Substitutions in a nanobody against a DUF1488 family protein

The target is a DUF1488 family protein from Noviherbaspirillum: MDNSTPTRRTPDGVIFSINIDAQERECLISREALNTLSQLKNIDSSDADSLELFKAFETFIRPVAHSLLGGRVLQTPLQLTPQNMNDAYRSR

The starting nanobody, numbered sequentially along its chain, is: QVQLQESGGGLVQPGGSLRLSCAASGDNSNPPFSGWYRQSPGKQRELVATIGERYQITHVYSVKGRFTISRENAKNAWYLQMNSLKPEDTGVYYCHAIQNKTLYSWGQGTQVTVSS

Computed backbone of the complex, before any changes:
């Protein structure tokens, strides 16, 4: 990686990075997963785009990504789905 | 580093109003993303309202129409105007800011108690 990987909006959702064991790993949270979090958390997000939603939920999303990425090396970026958000929210 | 200081909390009767203020200082003033979160006894910290770089707002539905978030870049501050307060709004309110992917800041919290 030639520069730090910025958190960015894509057609499929938001790409962001987490650090695991001093290695930076990419994650993609889908637009549908962000919308699921808004519904679960009862948030009015009609004024915000996916990147703003990611920032608003970042403290929830990053721990979920850390939990899911531990030991997994088969897929890059790690896909965070509506089901992942549902499961994490219900088990909280 | 960015340091955040909340003020404006306190005890108020149901139906009353409070205005919370968050002042930011340090290396990266005027954070592009900032907001207010709260934690009630026995519950997890929840989003109350956020304001983005282009003034995009999110808020929990339970405060819609009662709470208004705003930002004043000239003072490096953001505010939460809380009207029509209810007992369920009681909690510790934290201001929050994101300067970049590695610099996240939280205030120490200010108590808001809505009680007769």
């Amino acid at each position: 990686m030639d520069n730090s990987t910025p958190t960015r909006r894509t057609p499929d959702g938001v790409i962001f990075s987490i650090n695991i064991d001093a290695q930076e790993r990419e994650c993609l949270i889908s637009r549908e997963a962000l919308n699921t979090l808004s519904q679960l958390k009862n948030i009015d997000s009609s004024d915000a785009d996916s990147l703003e939603l990611f920032k608003a939920f970042e403290t929830f999303i990053r721990p979920v990504a850390h939990s899911l990425l531990g030991g997994r090396v088969l897929q890059t970026p790690l896909q965070l789905t509506p089901q992942n958000m549902n499961d994490a929210y219900r088990s909280r | 580093q960015v340091q955040l200081q909340e003020s404006g909390g306190g005890l108020v009767q149901p139906g009353g109003s409070l205005r919370l203020s968050c002042a930011a200082s340090g290396d990266n003033s005027n954070p592009p993303f900032s907001g207010w979160y709260r934690q009630s006894p026995g519950k997890q910290r929840e989003l109350v309202a956020t304001i983005g770089e282009r003034y995009q707002i999110t808020h929990v539905y339970s405060v819609k129409g009662r709470f208004t978030i705003s930002r004043e870049n000239a003072k490096n501050a953001w505010y939460l105007q809380m009207n029509s307060l209810k007992p369920e709004d009681t909690g510790v309110y934290y201001c929050h800011a994101i300067q970049n992917k590695t610099l996240y800041s939280w205030g120490q919290g200010t108590q808001v108690t809505v009680s007769s």

Every structure and binding outcome here comes from computation, and none has been measured.

The binder's G52 and Y55, both in CDR2, graze target E52 and D47, respectively. Is G52D with Y55E positive, negative or null for predicted affinity? Strongly negative, most likely. The mutant has no reliable modelled position on the target. Two new carboxylates beside acidic target residues suggest charge repulsion, though neither substitution is tested alone.

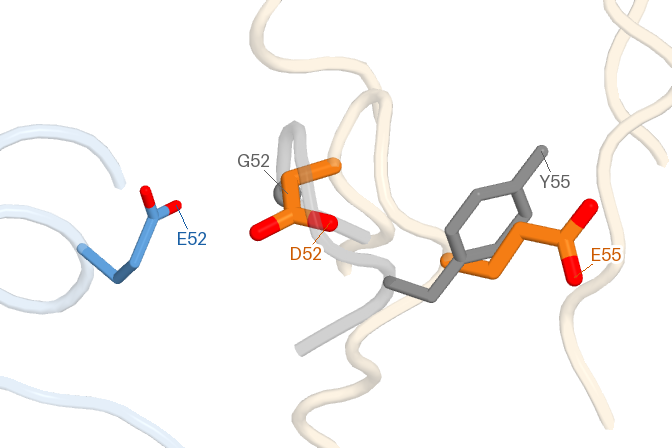
The G52D/Y55E mutant is laid onto the earlier pose near target E52, with old side chains gray, new ones orange and target residues blue. Only one of the repeated predictions is pictured each time, with dashes for its possible hydrogen bonds; only those that persist from model to model count as bonds in the text.

Binder Y104, in CDR3, rests against target E58 and hydrogen bonds to E58 and R62. If Y104Q joins G52S, at the glycine near target E52, is predicted binding better, worse or the same? Much worse. No convincing complex forms. Glutamine gives up the aromatic ring, and serine adds a side chain where there was none, so either could be responsible.

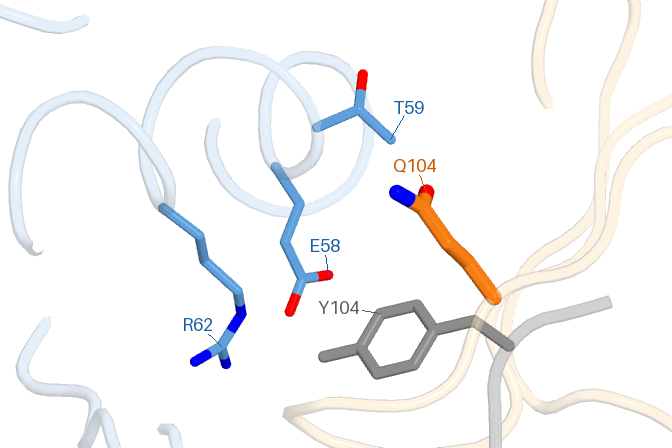
Y104Q is shown with target E58, T59 and R62.

G52P alone replaces that same CDR2 glycine, which only brushes target E52. Is this mutant predicted to bind more strongly than the parent sequence, the best design so far? No, far more weakly. Its placement on the target is uncertain. Such a faint contact hardly explains the loss; more likely the position needs glycine's small size or backbone freedom, and proline offers neither.

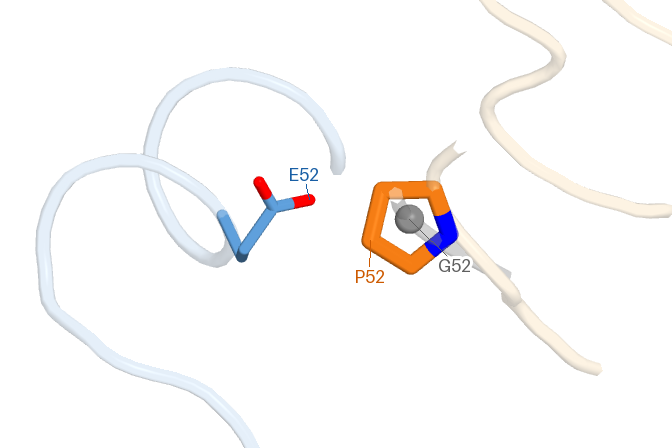
The G52P mutant is laid onto the earlier pose beside target E52.

Binder F33, in CDR1, lies against K55 and A56 on a target helix. Does F33Q make a better or a worse predicted binder? A far worse one, with no dependable binding arrangement. The phenyl ring probably covers the alanine and the hydrocarbon stem of the lysine, a job that suits a polar amide poorly.

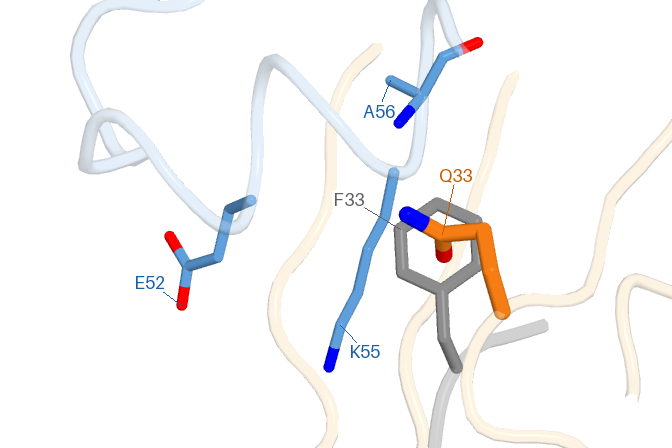
F33Q is shown with target E52, K55 and A56.

Binder T58, in CDR2, only skims target I43, D44, S45, A48, L53 and A56. How does T58M rate for predicted affinity: positive, negative or null? Positive, most likely. Methionine settles against target S45, A48, E52, L53 and A56, although binder L47 loses its contact with target A56 and binder H59 no longer leans on target D44. The longer, flexible, nonpolar side chain appears to fill a hollow between loop and helix that threonine leaves partly empty. T58M enters the parent sequence.

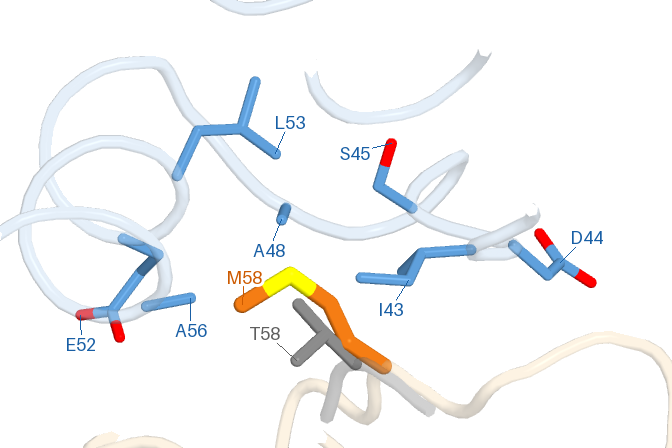
T58M is shown with target I43, D44, S45, A48, E52, L53 and A56.

Binder T102, in CDR3, has no lasting contact with the target. Is the T102S mutant expected to bind better than, worse than or the same as the parent sequence? About the same. Serine also finds no steady partner, so the missing methyl group seems to matter little. The parent sequence keeps T102.

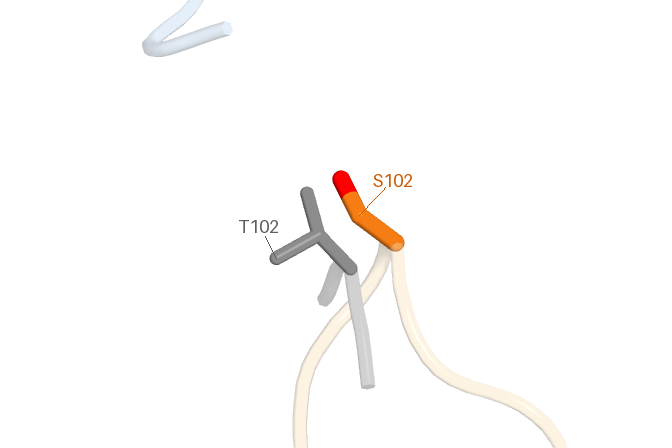
T102S is shown with no target residue close enough to draw.

Binder G52 still sits lightly by target E52, while binder Y104 touches and hydrogen bonds to target E58. Does G52V with Y104L give a stronger predicted binder? No, a much weaker one. The mutant cannot be placed on the target with confidence. Leucine loses the tyrosine's hydrogen bond and valine may crowd the glycine's site. The effects are not separated here, but every mutant so far that replaces G52 fares badly.

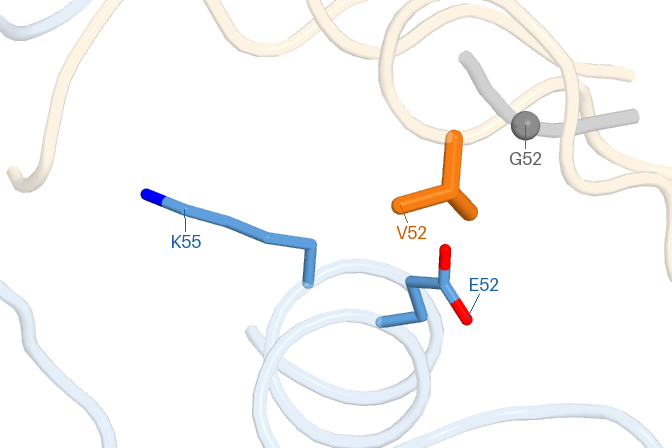
G52V is shown with target E52 and K55.

Binder I98, in CDR3, leans on target K55. Does I98F turn this into a better or a worse binder in the prediction? Neither; it stays comparable. The ring keeps K55 and reaches target E58, while binder F33 gains target E52 and binder L47 regains target A56. Added contact brings no clear benefit, perhaps because a nonpolar ring offers little to a carboxylate. I98 stays.

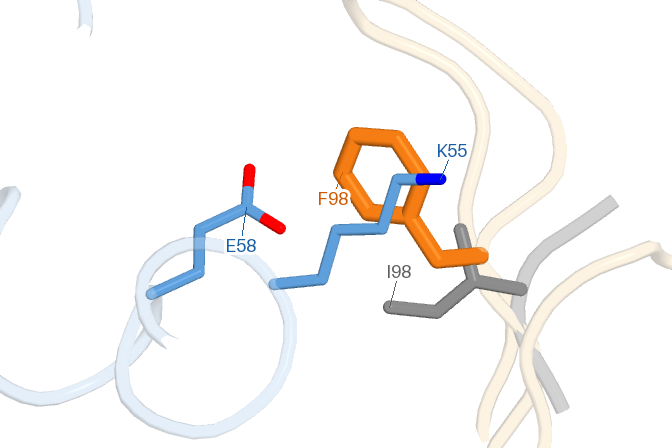
I98F is shown with target K55 and E58.

Binder M58 nestles among target S45, A48, E52, L53 and A56. Is M58K positive, negative or null for computed affinity? Very negative, most likely. No trustworthy pose emerges. Lysine is long and flexible like methionine, but burying its charge beside leucine and alanines is probably costly, even with target E52 nearby.

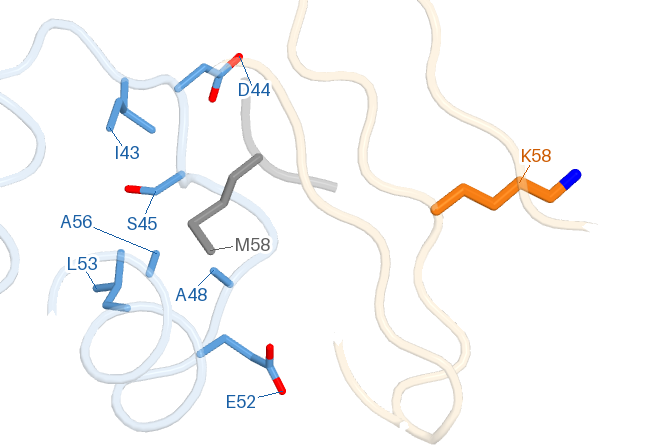
The M58K mutant is laid onto the earlier pose among target I43, D44, S45, A48, E52, L53 and A56.

Binder Q56, in CDR2, lies along target D47 and E52 and hydrogen bonds to E52. With Q56P, is predicted binding better, worse or the same? Much the same. Proline makes no persistent contact, and the surrounding interface shifts. Binder I57 gains target A48 and E52, and binder H59 leans on target D44 again. Salt bridges from binder R54 and K64 to target D49 and D44, respectively, disappear, as does binder V60's contact with target N42. Gains and losses may cancel, and the parent sequence is unchanged.

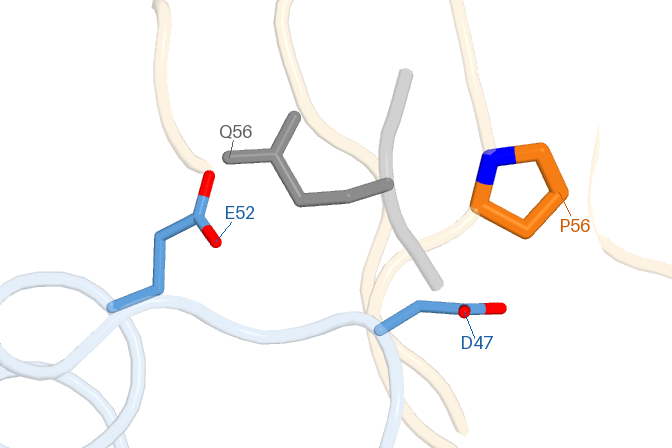
Q56P is shown with target D47 and E52.

F33K puts lysine in place of the CDR1 ring that covers target K55 and A56. Is the mutant a stronger predicted binder than the parent sequence? No, far weaker. It finds no credible fit. A positive charge beside target K55 may be repelled, but neutral glutamine also fares badly, so losing the hydrophobic ring is the simpler explanation.

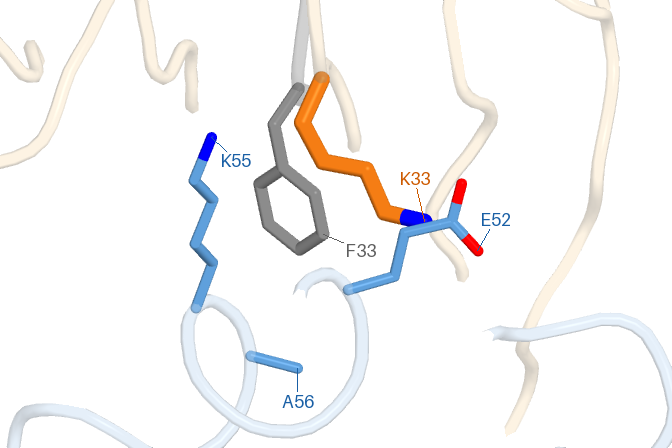
F33K is shown with target E52, K55 and A56.

M58H replaces the binder methionine lodged against target S45, A48, E52, L53 and A56. Is the result expected to be a better or a worse binder? A much worse binder, whose position on the target is unresolved. A rigid, polar ring probably cannot follow the hollow as methionine does. Small threonine is tolerated here, so the trouble seems to be bulk combined with polarity.

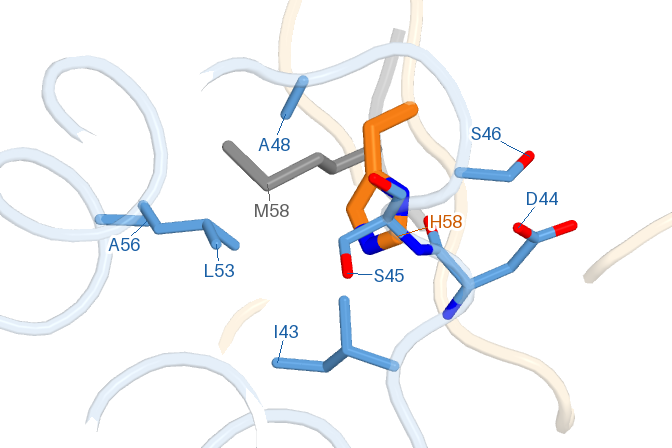
The M58H mutant is laid onto the earlier pose among target I43, D44, S45, S46, A48, L53 and A56.

Binder I57, in CDR2, makes only glancing contact with target D44 and D47. Does I57K rate as positive, negative or null for predicted affinity? Negative, most likely. K57 hydrogen bonds through its backbone to D47, and binder K64 gains contact with D44, but the new lysine forms no salt bridge. These contacts do not explain the decline. Being near acidic residues is evidently not enough to make a positive charge useful.

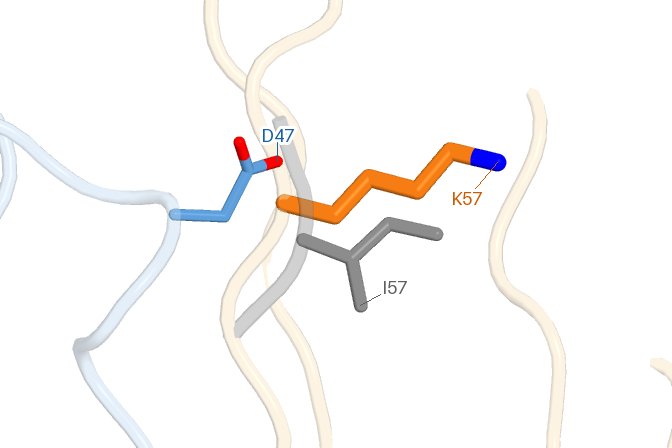
I57K is shown with target D47.

I98V shortens the CDR3 side chain that rests on target K55. Is modelled binding better, worse or the same? Roughly the same. Valine still reaches K55 and binder F33 gains target E52, while binder Y104 loses its hydrogen bond to target E58. With phenylalanine also comparable, nonpolar size seems to matter little here. The parent sequence retains I98.

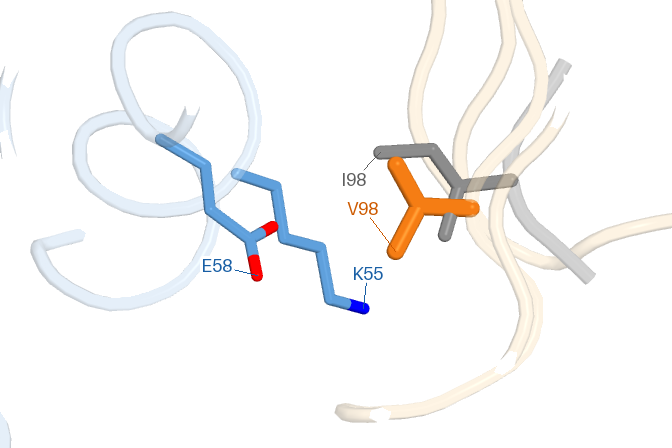
I98V is shown with target K55 and E58.

Binder F33 covers target K55 and A56, and binder Y104 contacts and hydrogen bonds to target E58. Is F33L with Y104L predicted to be the stronger binder? No, weaker. L33 keeps K55 and A56, but L104 merely brushes target T59, and binder M58 loses target E52. The lost hold on E58 is a plausible cause, though F33L may contribute. Since this mutant still docks with Y104L, G52V is the likelier source of the earlier G52V/Y104L collapse.

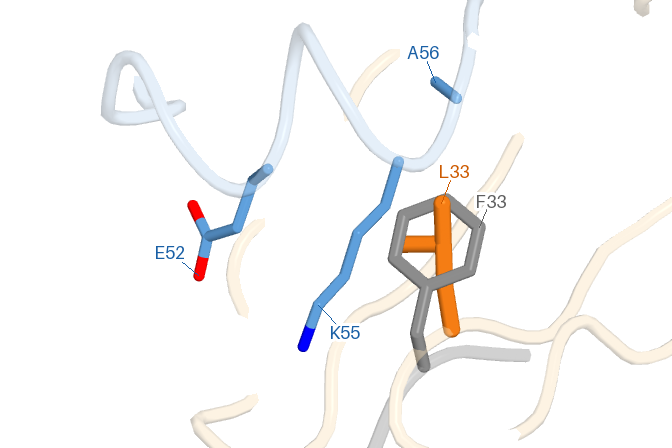
F33L is shown with target E52, K55 and A56.

Binder H59, in CDR2, shares a backbone-to-backbone hydrogen bond with target D44. Does H59W, together with F33R at the ring covering target K55 and A56, make a better or a worse predicted binder? A far worse binder. No well-defined complex results. Arginine fits the pattern of polar replacements faring badly at binder position 33, so this says little about the tryptophan.

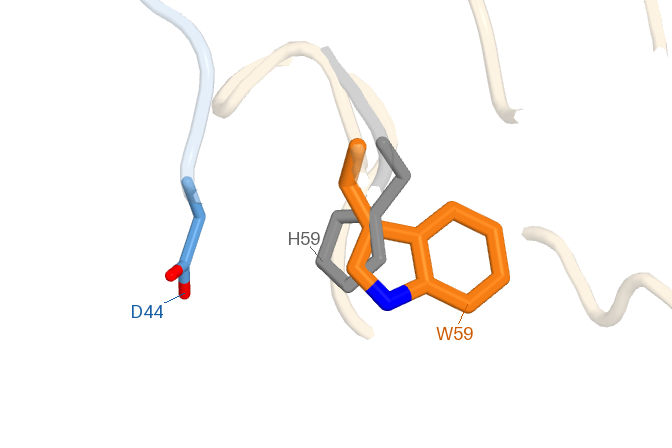
H59W is shown with target D44.

I98H brings an imidazole to the CDR3 position that touches target K55. Is it positive, negative or null for predicted affinity? Positive, most likely. Histidine keeps K55 and adds a hydrogen bond to target E58. Binder F33 also gains target E52, but it does so in the comparable I98F and I98V mutants too, which makes the hydrogen bond the likelier reason. I98H joins T58M in the parent sequence.

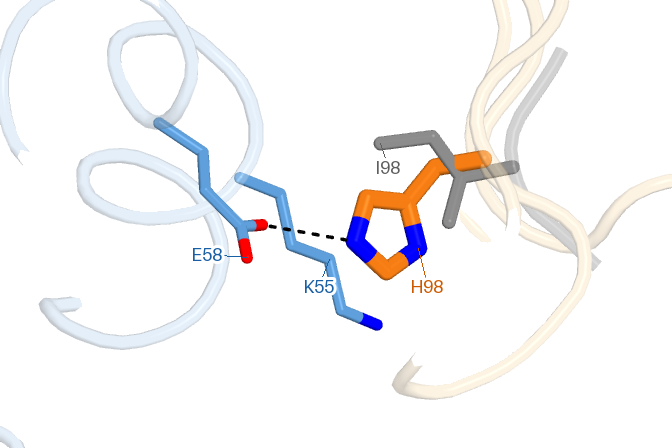
I98H is shown with target K55 and E58.

Binder Q56 touches target D47 and E52, hydrogen bonding to the latter, while binder T102 has no steady partner. With Q56R and T102S together, is predicted binding better, worse or the same? Better. R56 keeps D47 and E52 and forms salt bridges with target D49 and E52, and S102 hydrogen bonds to target T7. Binder E53 gains a backbone hydrogen bond to target E52, while binder M58 loses target A56. Arginine's long reach and positive charge suit this acidic patch, and T102S alone makes little difference in an earlier parent sequence. Q56R is thus the likelier contributor, although it is never isolated. Both substitutions are kept.

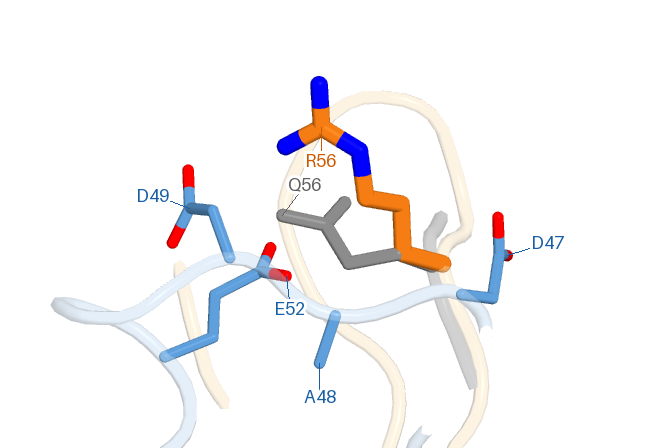
Q56R is shown with target D47, A48, D49 and E52.

The best design overall carries Q56R, T58M, I98H and T102S. It is predicted to bind far better than the starting nanobody, with moderate confidence in the modelled interface.

Its sequence is: QVQLQESGGGLVQPGGSLRLSCAASGDNSNPPFSGWYRQSPGKQRELVATIGERYRIMHVYSVKGRFTISRENAKNAWYLQMNSLKPEDTGVYYCHAHQNKSLYSWGQGTQVTVSS

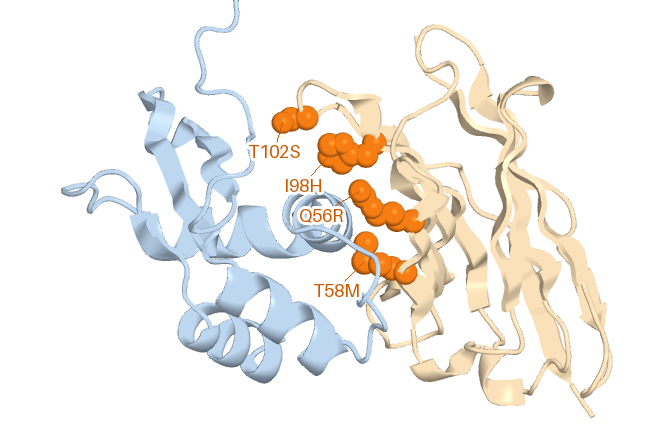
The whole final complex shows the target in pale blue, the binder in pale orange and the side chains that differ from the start as orange spheres.

Against this target, the predictions favor nonpolar contact at the center with well-placed polar partners around it. Binder position 58 does best with flexible methionine between the target's I43, S45 and A48 loop and its helical E52 and L53. Position 33 favors a hydrophobic side chain, preferably the original phenylalanine, over target K55 and A56. Around these, the preferred design has arginine at 56 for target D49 and E52, histidine at 98 to hydrogen bond to target E58, and tyrosine at 104 beside that glutamate. Serine at 102 reaches target T7, with uncertain benefit.

The modelled interface also relies on backbone hydrogen bonds from binder I57, H59 and Y61 to target D47, D44 and N42, respectively. In the framework, binder Y37 hydrogen bonds to the backbone of target A56 and binder K64 pairs with target D44, though no framework substitution is tested.

The predictions argue against replacing binder G52, putting polar or charged side chains at 33, burying lysine or histidine at 58, and placing lysine at 57. Adding acidic residues opposite the target's acidic patch also looks unpromising, although the only such mutant loses G52 as well.